Reshaping a minibinder against a Streptomyces glyoxalase-like protein

Our target is a glyoxalase-like domain-containing protein from Streptomyces. The site we are looking at combines a beta strand, whose backbone is available for pairing, with a neighbouring helical surface.

Here is the target's sequence: MGRGRAPVRLDLQTRDAFDAAIFYAEVFDWSRPPGGCTVDYAQDHIIVQVQGRTVATLYGGSDETGPDPRARPRWNVHFQVRDGEQAAASAVTAGGESSPLPTPAGTPDNAFLIRDPDGAHFTLSGT

And here is the starting design, a minibinder of 65 residues: QGPDEVVLPFNFRQGEKRARFRVRYNKKTDRITLRRLEGNAEIEVPRSDPASRIPAYLAKLLAAQ

Predicted complex (target, then binder):
Amino acid sequence: MGRGRAPVRLDLQTRDAFDAAIFYAEVFDWSRPPGGCTVDYAQDHIIVQVQGRTVATLYGGSDETGPDPRARPRWNVHFQVRDGEQAAASAVTAGGESSPLPTPAGTPDNAFLIRDPDGAHFTLSGT
Amino acid sequence: QGPDEVVLPFNFRQGEKRARFRVRYNKKTDRITLRRLEGNAEIEVPRSDPASRIPAYLAKLLAAQ
């Protein structure tokens, strides 16, 4: 973000990503031109694209949708940056906090949960 | 798409396999139709179906074509 151009995406953690895709398609009228929305099922998540750009990634699954429905689904703002370690270090220097996050198997990116000085959370990743 | 339906283009990608589908959700019946665009294969399922069944239904539609 402050160290160069980065794509921004929204990540949804939910019980059922396919069901969520239908819900959000209705809410945002994703199927209506000129929206140009497509929904891709890629392995274990759903990628939502509008006009060729990924705007959201929907994550569901048996582990995260277990029998306890009390866990609330939530949206997270995610920033992809050039250098995740440098961005996380800069966040701490600027008065925030960072915590490393597990990365999916096979990804080279380092991922971090960041808290800004006023308590807002977001995530970032990069190589 | 009408007022009682949600219609989405849905792309399936798993490894090297790719196919384009149209997903139609009927609000009145609470059912989902999965239609493969590169053929005539179609399946209808209730919306309450767990998401874990989607790969199996897509594989069935791919085998029909």
């Amino acid at each position: 973000m402050g160290r160069g151009r980065a794509p921004v995406r929204l990540d949804l953690q939910t019980r059922d990503a396919f069901d969520a895709a239908i819900f959000y398609a209705e809410v945002f009228d994703w199927s209506r031109p000129p929206g140009g929305c497509t929904v891709d099922y890629a392995q274990d998540h759903i990628i939502v694209q509008v006009q060729g750009r990924t705007v959201a990634t929907l994550y569901g699954g048996s582990d995260e949708t277990g029998p306890d429905p009390r866990a609330r689904p939530r949206w997270n703002v995610h920033f992809q940056v050039r250098d995740g370690e440098q961005a996380a270090a800069s966040a701490v220097t600027a008065g925030g906090e960072s915590s490393p996050l597990p990365t999916p198997a096979g990804t080279p990116d380092n991922a971090f949960l960041i808290r800004d000085p006023d308590g807002a959370h977001f995530t970032l990743s990069g190589t | 798409q009408g007022p009682d339906e949600v219609v989405l283009p849905f792309n399936f990608r798993q490894g090297e396999k790719r196919a384009r589908f149209r997903v139609r959700y009927n609000k009145k019946t609470d059912r989902i139709t999965l239609r493969r665009l590169e053929g005539n294969a179609e399946i209808e399922v209730p919306r309450s179906d767990p998401a874990s069944r989607i790969p199996a239904y897509l594989a069935k539609l791919l085998a029909a074509q």

The target's strand runs from Cys37 to Ala42, and the helical surface presents the hydrophobic Phe18 and Ile22 alongside the acidic Asp19 and Glu26. The binder lays its first strand along the target's, while its other strands, its loops and its helix reach the surrounding side chains. All the structures and binding effects here come from computer predictions, and none is measured.

We compare each mutant with the parent, meaning the best design up to that point. The changes are always in the binder.

We begin with Gln1 to Glu and Ile54 to Met. This mutant ranks about level with the parent. At the tip of the chain, Gln1 hydrogen-bonds to target Ser31, whereas Glu finds no lasting partner. In the helix, Met keeps the contact that Ile54 has with target Phe18 and also reaches Tyr41. The loss and gain may cancel, or both may matter little. The starting design remains the parent.

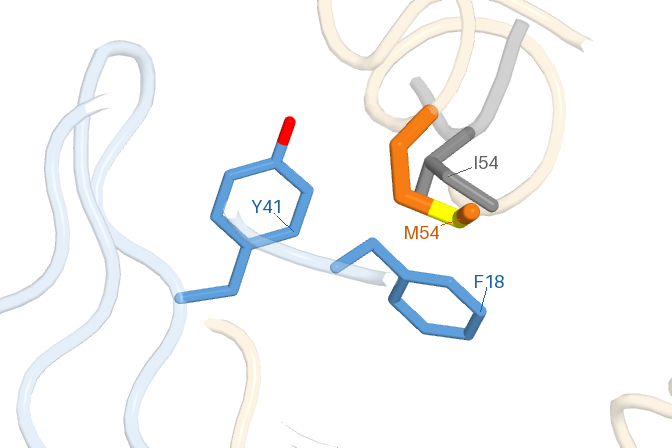
Ile54 to Met, with the old side chain in gray, the new one in orange, and target Phe18 and Tyr41 in blue. Throughout, dashed lines are the polar contacts of just the one model drawn; the description keeps to bonds found in a majority of the models.

Now take Asn11 to Tyr with Pro55 to Met, a pair that ranks far lower. Asn11 sits in the first strand, where its backbone pairs with target Val39 and Tyr41, and it also hydrogen-bonds to Asp40. Pro55, in the helix, rests against target Tyr41. The mutant cannot be placed reliably on the target, so we have no new contacts to read. Plausibly, a larger side chain at either position crowds the paired strands.

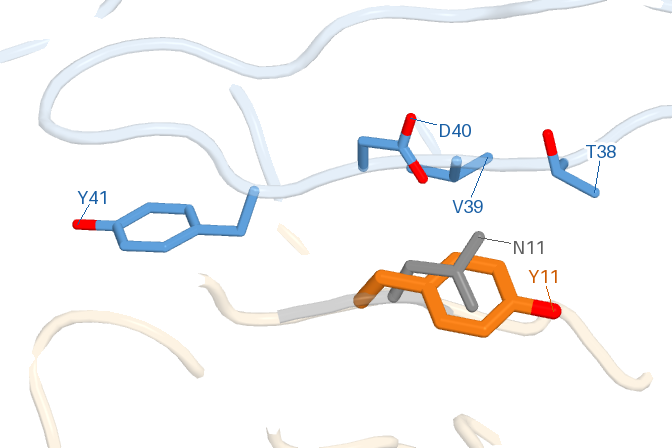
Asn11 to Tyr, overlaid on the parent's pose, beside target Thr38, Val39, Asp40 and Tyr41.

With Arg13 to Gln and Arg47 to His, we expect a weaker binder. In the parent, Arg13 continues the backbone pairing at target Tyr41, while Arg47 reaches from a loop to form a salt bridge with target Asp19 and lean on Ile22. Histidine is shorter and usually neutral, so it may do neither job well, although the mutant's position is too uncertain to check that.

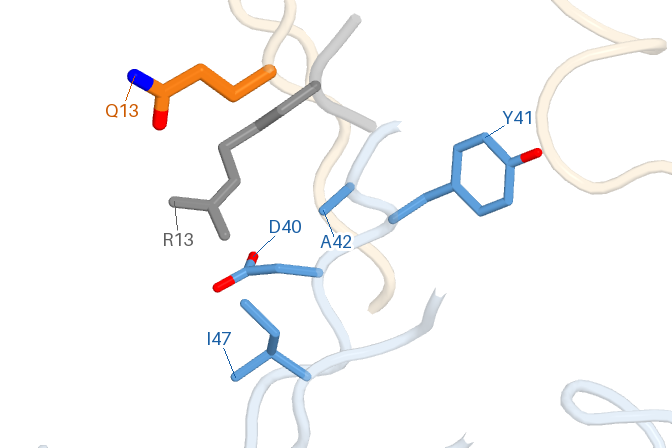
Arg13 to Gln, near target Asp40, Tyr41 and Ala42.

Next come Phe12 to Tyr and Arg47 to Ser, and the mutant ranks lower. Phe12, in the first strand, lies against target Tyr41. Tyrosine adds only a hydroxyl, whereas serine gives up both the charge and the reach of arginine. That makes position 47 the likelier cause, but we have no dependable pose to support the inference.

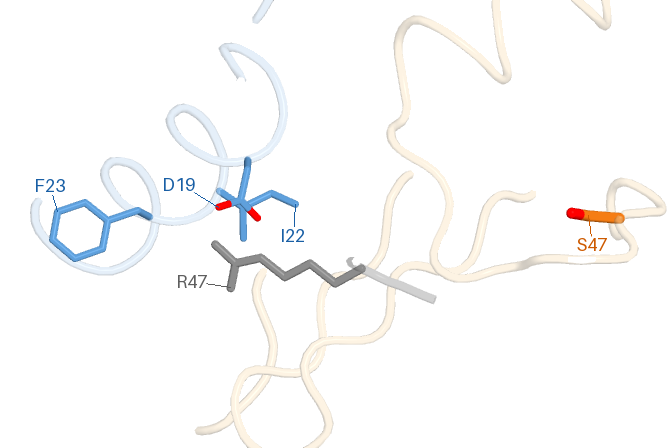
Arg47 to Ser, overlaid on the parent's pose, with target Asp19, Ile22 and Phe23.

What about Leu34 to Tyr with Arg47 to Leu? It is expected to be a weaker binder. Leu34, in the third strand, only grazes target Phe18. Leucine at 47 could in principle cover target Ile22, but it cannot pair with the charge of Asp19. Where either new side chain ends up is unresolved.

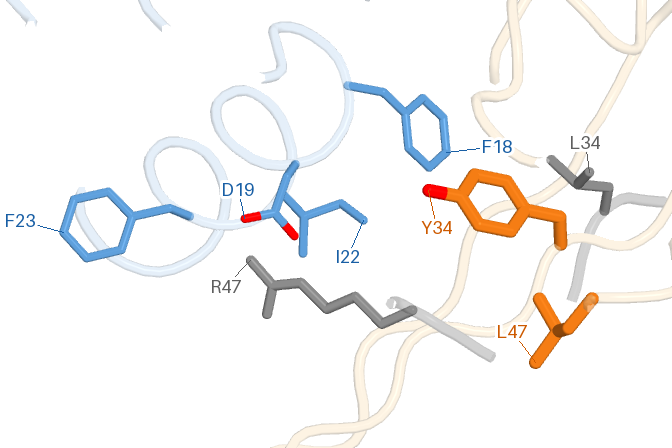
Arg47 to Leu and Leu34 to Tyr, overlaid on the parent's pose, with target Phe18, Asp19, Ile22 and Phe23.

Combining Val7 to Glu, Ile32 to Val and Leu34 to Glu gives a mutant that ranks lower. Val7 has a backbone hydrogen bond with target Ser31, and Ile32, in the third strand, sits against target Phe18, with binder Leu34 at the margin. No trustworthy pose emerges. Trimming one hydrophobic side chain and charging its neighbour may make a poorer surface for that aromatic ring.

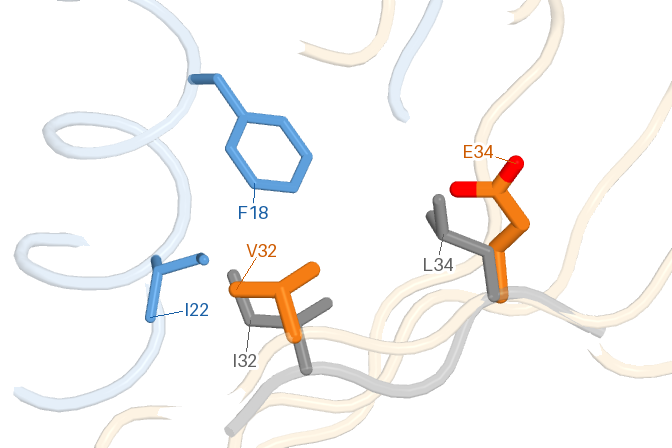
Ile32 to Val and Leu34 to Glu, with target Phe18 and Ile22.

Now consider Phe10 to Leu, Phe12 to Tyr and Gln14 to Asp, all in the first strand. This mutant ranks higher and becomes the parent. Leu10 keeps the contacts with target Val39 and Tyr41, though here it lacks the one with Phe18. Tyr12 still lies against target Tyr41, and position 14 has no persistent contact before or after. Elsewhere, binder Val7 and Pro9 settle against target Ser31. Perhaps the smaller leucine lets the strand seat more comfortably, but we cannot divide the credit. Notice that Tyr12 is acceptable here, which adds to our suspicion of Ser47 earlier.

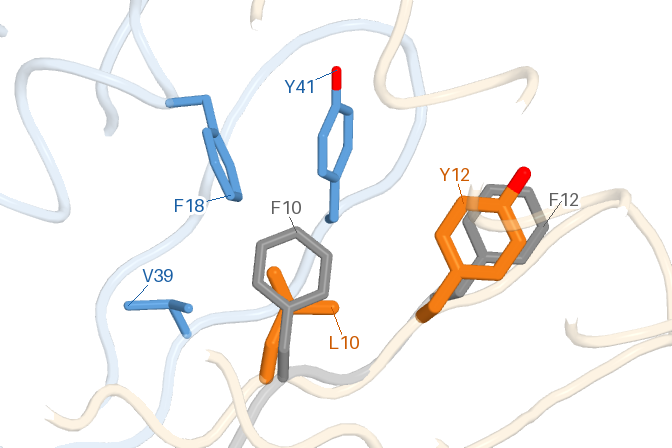
Phe10 to Leu and Phe12 to Tyr, with target Phe18, Val39 and Tyr41.

On this parent, Val7 to Gln with Asn11 to Lys is expected to give a weaker binder. Position 7 loses its contact with target Ser31. Position 11 gives up its bonds to target Val39, Asp40 and Tyr41, and makes a backbone hydrogen bond with Asp19 instead. You might have pictured lysine pairing with target Asp40, but the binder adopts a different pose, which suggests that Asn11 helps hold the strands in register.

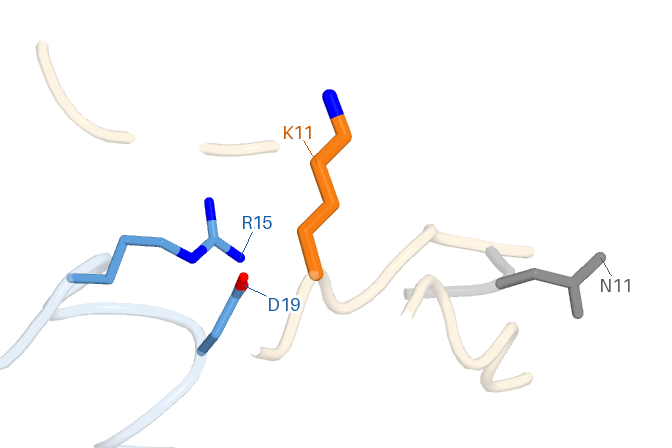
Asn11 to Lys, with the parent overlaid on the mutant's pose, near target Arg15 and Asp19.

Then we have Pro9 to Asn and Pro55 to Gly. The expectation is a stronger binder, and both changes carry forward. Pro9 touches target Ser31 and pairs with the backbone of Val39, yet Asn9 only brushes Val39. Gly55 likewise retains little of proline's contact with target Tyr41. Binder Val7 recovers its backbone hydrogen bond with target Ser31, while binder Leu8 leaves target Ala21. These contacts do not really explain the gain. Removing the prolines may relax the backbone of the strand or the helix.

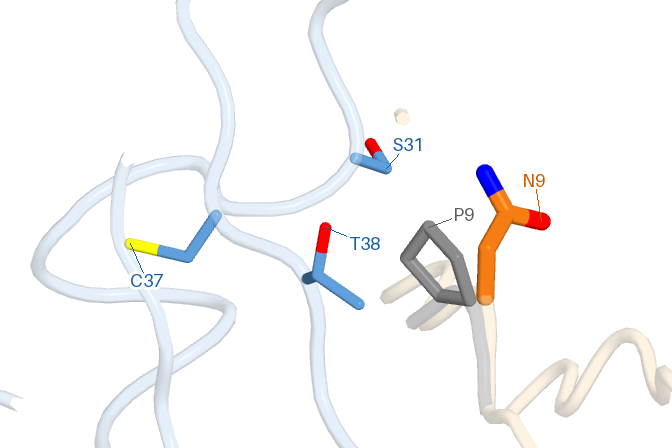
Pro9 to Asn, with target Ser31, Cys37 and Thr38.

Pairing Val7 to Met with Leu10 to Trp is expected to give a much weaker binder. In the parent, Val7 bonds to target Ser31, and Leu10 fits against target Val39 and Tyr41. We cannot say with any certainty how the mutant sits. Tryptophan may simply be too bulky for a space that accepts leucine or phenylalanine.

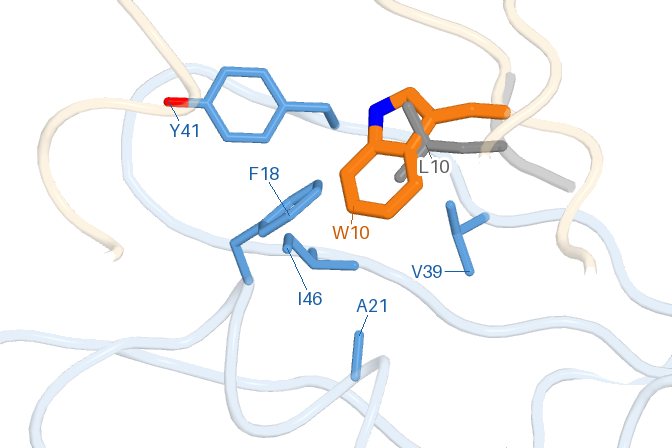
Leu10 to Trp, with target Phe18, Ala21, Val39, Tyr41 and Ile46.

The mutant with Asn9 to Glu and Ile54 to Ala ranks far lower. That is despite Glu9 pairing with the backbone of target Cys37 and Val39, so extra backbone hydrogen bonds do not guarantee a higher rank. Nearby, binder Val7 loses its bond to target Ser31, and binder Leu8 comes off target Val39. Ala54 still touches target Phe18, now joined by binder Leu34, but it offers much less hydrophobic surface than isoleucine. Thinner cover for that ring, or an extra negative charge at an acidic site, could be the cost.

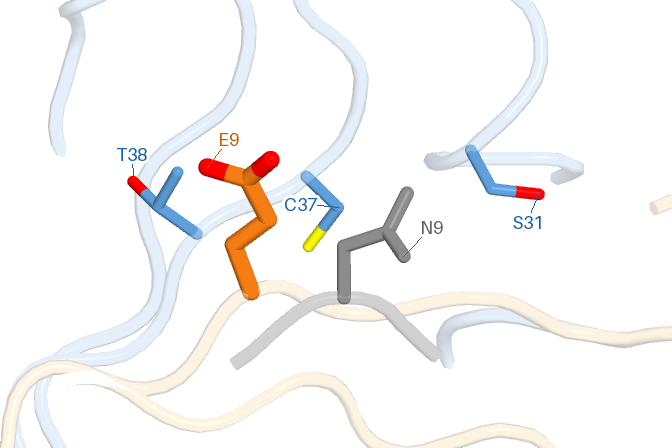
Asn9 to Glu, with target Ser31, Cys37 and Thr38.

Changing Arg47 to Ile and Gly55 to Trp gives what is expected to be a much weaker binder. Trp55 reaches target Phe18, Tyr41 and Ile46, but binder Leu10 and Leu58 lose their hold on that tyrosine, as though displaced. Ile47 keeps none of arginine's contacts with target Asp19 and Ile22, and binder Ala51 loses a backbone hydrogen bond with target Asp16. The new packing apparently cannot repay those losses.

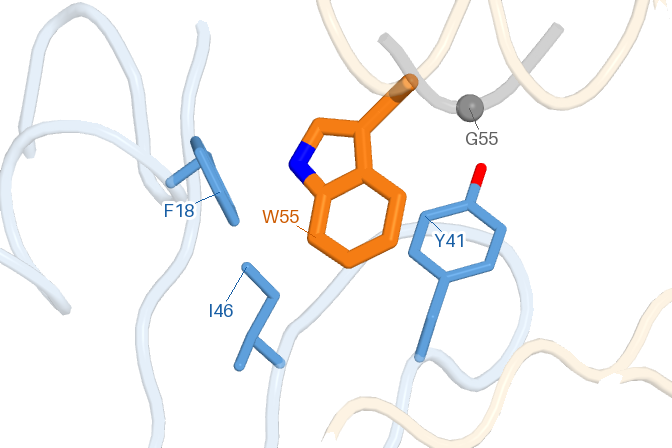
Gly55 to Trp, with target Phe18, Tyr41 and Ile46.

We turn to Arg13 to Ile and Ala51 to Asp. The mutant ranks higher and takes over as parent. Ile13 preserves the backbone pairing with target Tyr41 and adds packing against Asp40. Its branched side chain also suits a beta strand, which may help. In the loop, Asp51 lets go of target Asp16, so alanine's contacts there appear dispensable. Position 13 offers the more visible explanation, though neither change is tested alone.

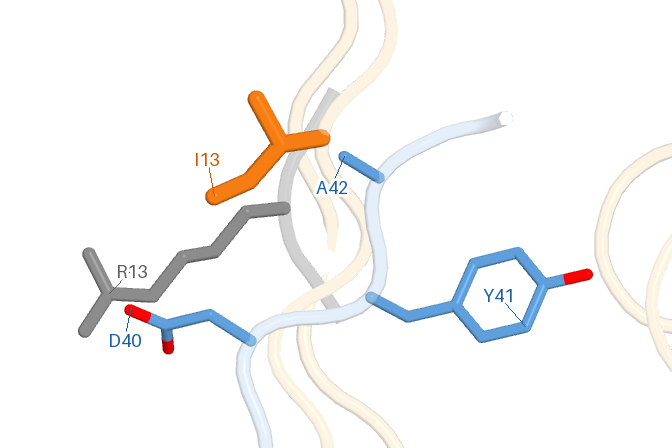
Arg13 to Ile, with target Asp40, Tyr41 and Ala42.

With Arg47 to Met and Lys60 to Ala, the rank is essentially unchanged, and we keep the parent. Met47 loses the salt bridge and hydrogen bond to target Asp19 but still lies against both Asp19 and Ile22. Position 60, in the helix, stays clear of the target. Binder Leu8 replaces Ile32 against target Ile22, and binder Leu10 loses a contact with target Phe18 that this parent has. So the salt bridge seems optional if a long, flexible side chain covers the same patch.

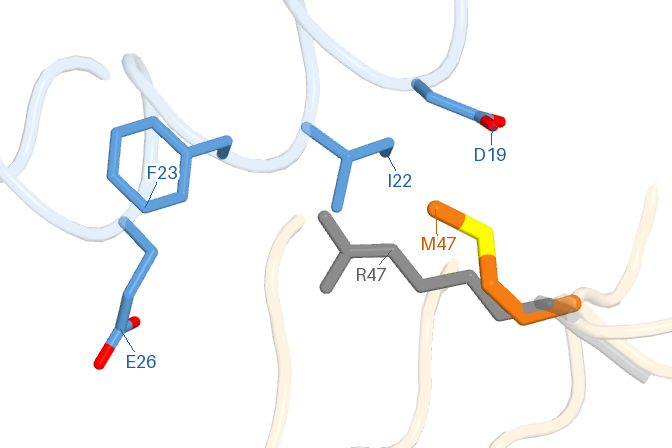
Arg47 to Met, with target Asp19, Ile22, Phe23 and Glu26.

Now for Val6 to Asp with Ile13 to Lys, which ranks far lower. Lys13 keeps isoleucine's contacts and even adds a salt bridge with target Asp40. But Val6, early in the first strand, rests on target Glu26, and aspartate there puts two negative charges together. Binder Asp51 also comes close to target Asp16, while binder Asn9, Lys27 and Arg47 each lose an interaction. Charge repulsion is a reasonable reading.

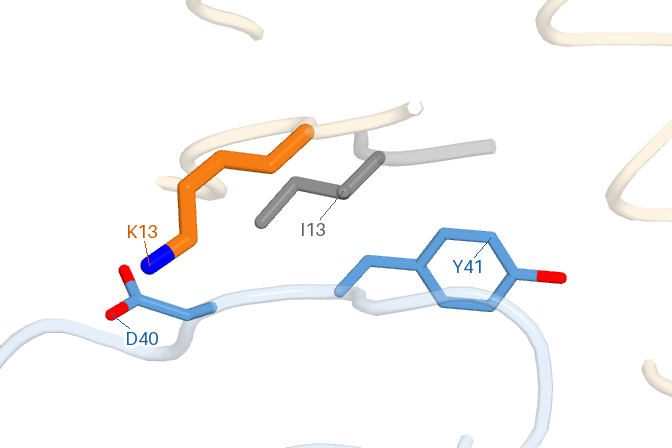
Ile13 to Lys, with target Asp40 and Tyr41.

From Val6 to Leu, Leu8 to Val and Ile32 to Asn together, we expect a much weaker binder. The parent's side chains meet the target at Glu26, at Cys37 and Val39, and at Ile22, respectively. The mutant's placement is uncertain, but shortening position 8 and making position 32 polar could both erode hydrophobic packing.

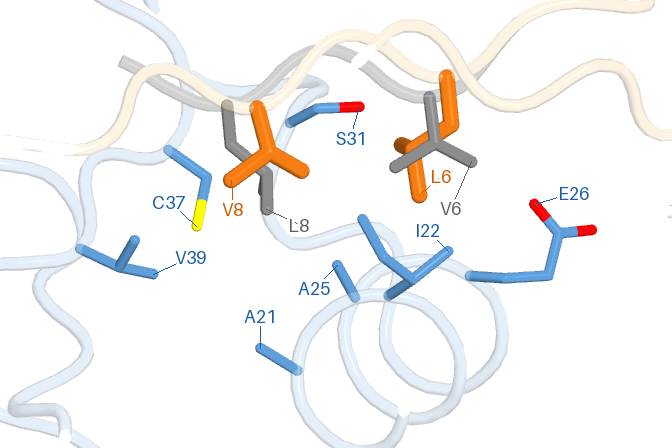
Val6 to Leu and Leu8 to Val, with target residues including Ile22, Glu26, Cys37 and Val39.

The best design overall therefore carries Pro9 to Asn, Phe10 to Leu, Phe12 to Tyr, Arg13 to Ile, Gln14 to Asp, Ala51 to Asp and Pro55 to Gly. It ranks far higher than the start, and its interface is predicted with confidence.

Here is its sequence: QGPDEVVLNLNYIDGEKRARFRVRYNKKTDRITLRRLEGNAEIEVPRSDPDSRIGAYLAKLLAAQ

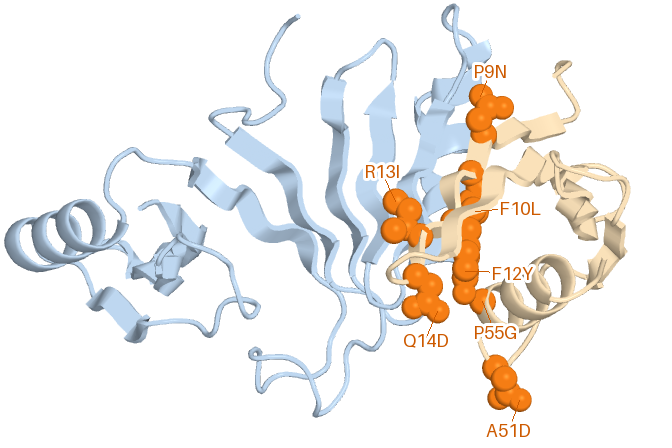
The final complex, with the target in pale blue, the binder in pale orange, and the side chains that differ from the start as orange spheres.

So what does this target want? The predictions favor a binder strand whose positions 9, 11 and 13 pair with the backbone of target Cys37, Val39 and Tyr41. They favor Asn at 9, Asn at 11 to hydrogen-bond with target Asp40, and Ile at 13 to rest against it. Alongside these, leucines at 8 and 10 cover target Val39, and an aromatic ring at 12 meets target Tyr41.

Around that strand, they favor hydrophobic cover: binder Val23 and Ile54 on target Phe18, binder Tyr25 and Ile32 on target Ile22, and binder Leu58 on target Tyr41, with a small residue at 55. Position 47 suits a long Arg or Met spanning target Asp19 and Ile22, while binder Val6 and Lys27 give target Glu26 a neutral neighbour and a positive partner.

The warnings are inferences, since the changes always come in groups. The predictions lean against bulky replacements at 10, 11 and 55, a negative charge facing target Glu26, shorter or branched side chains at 47, and less hydrophobic surface at 8, 32 or 54.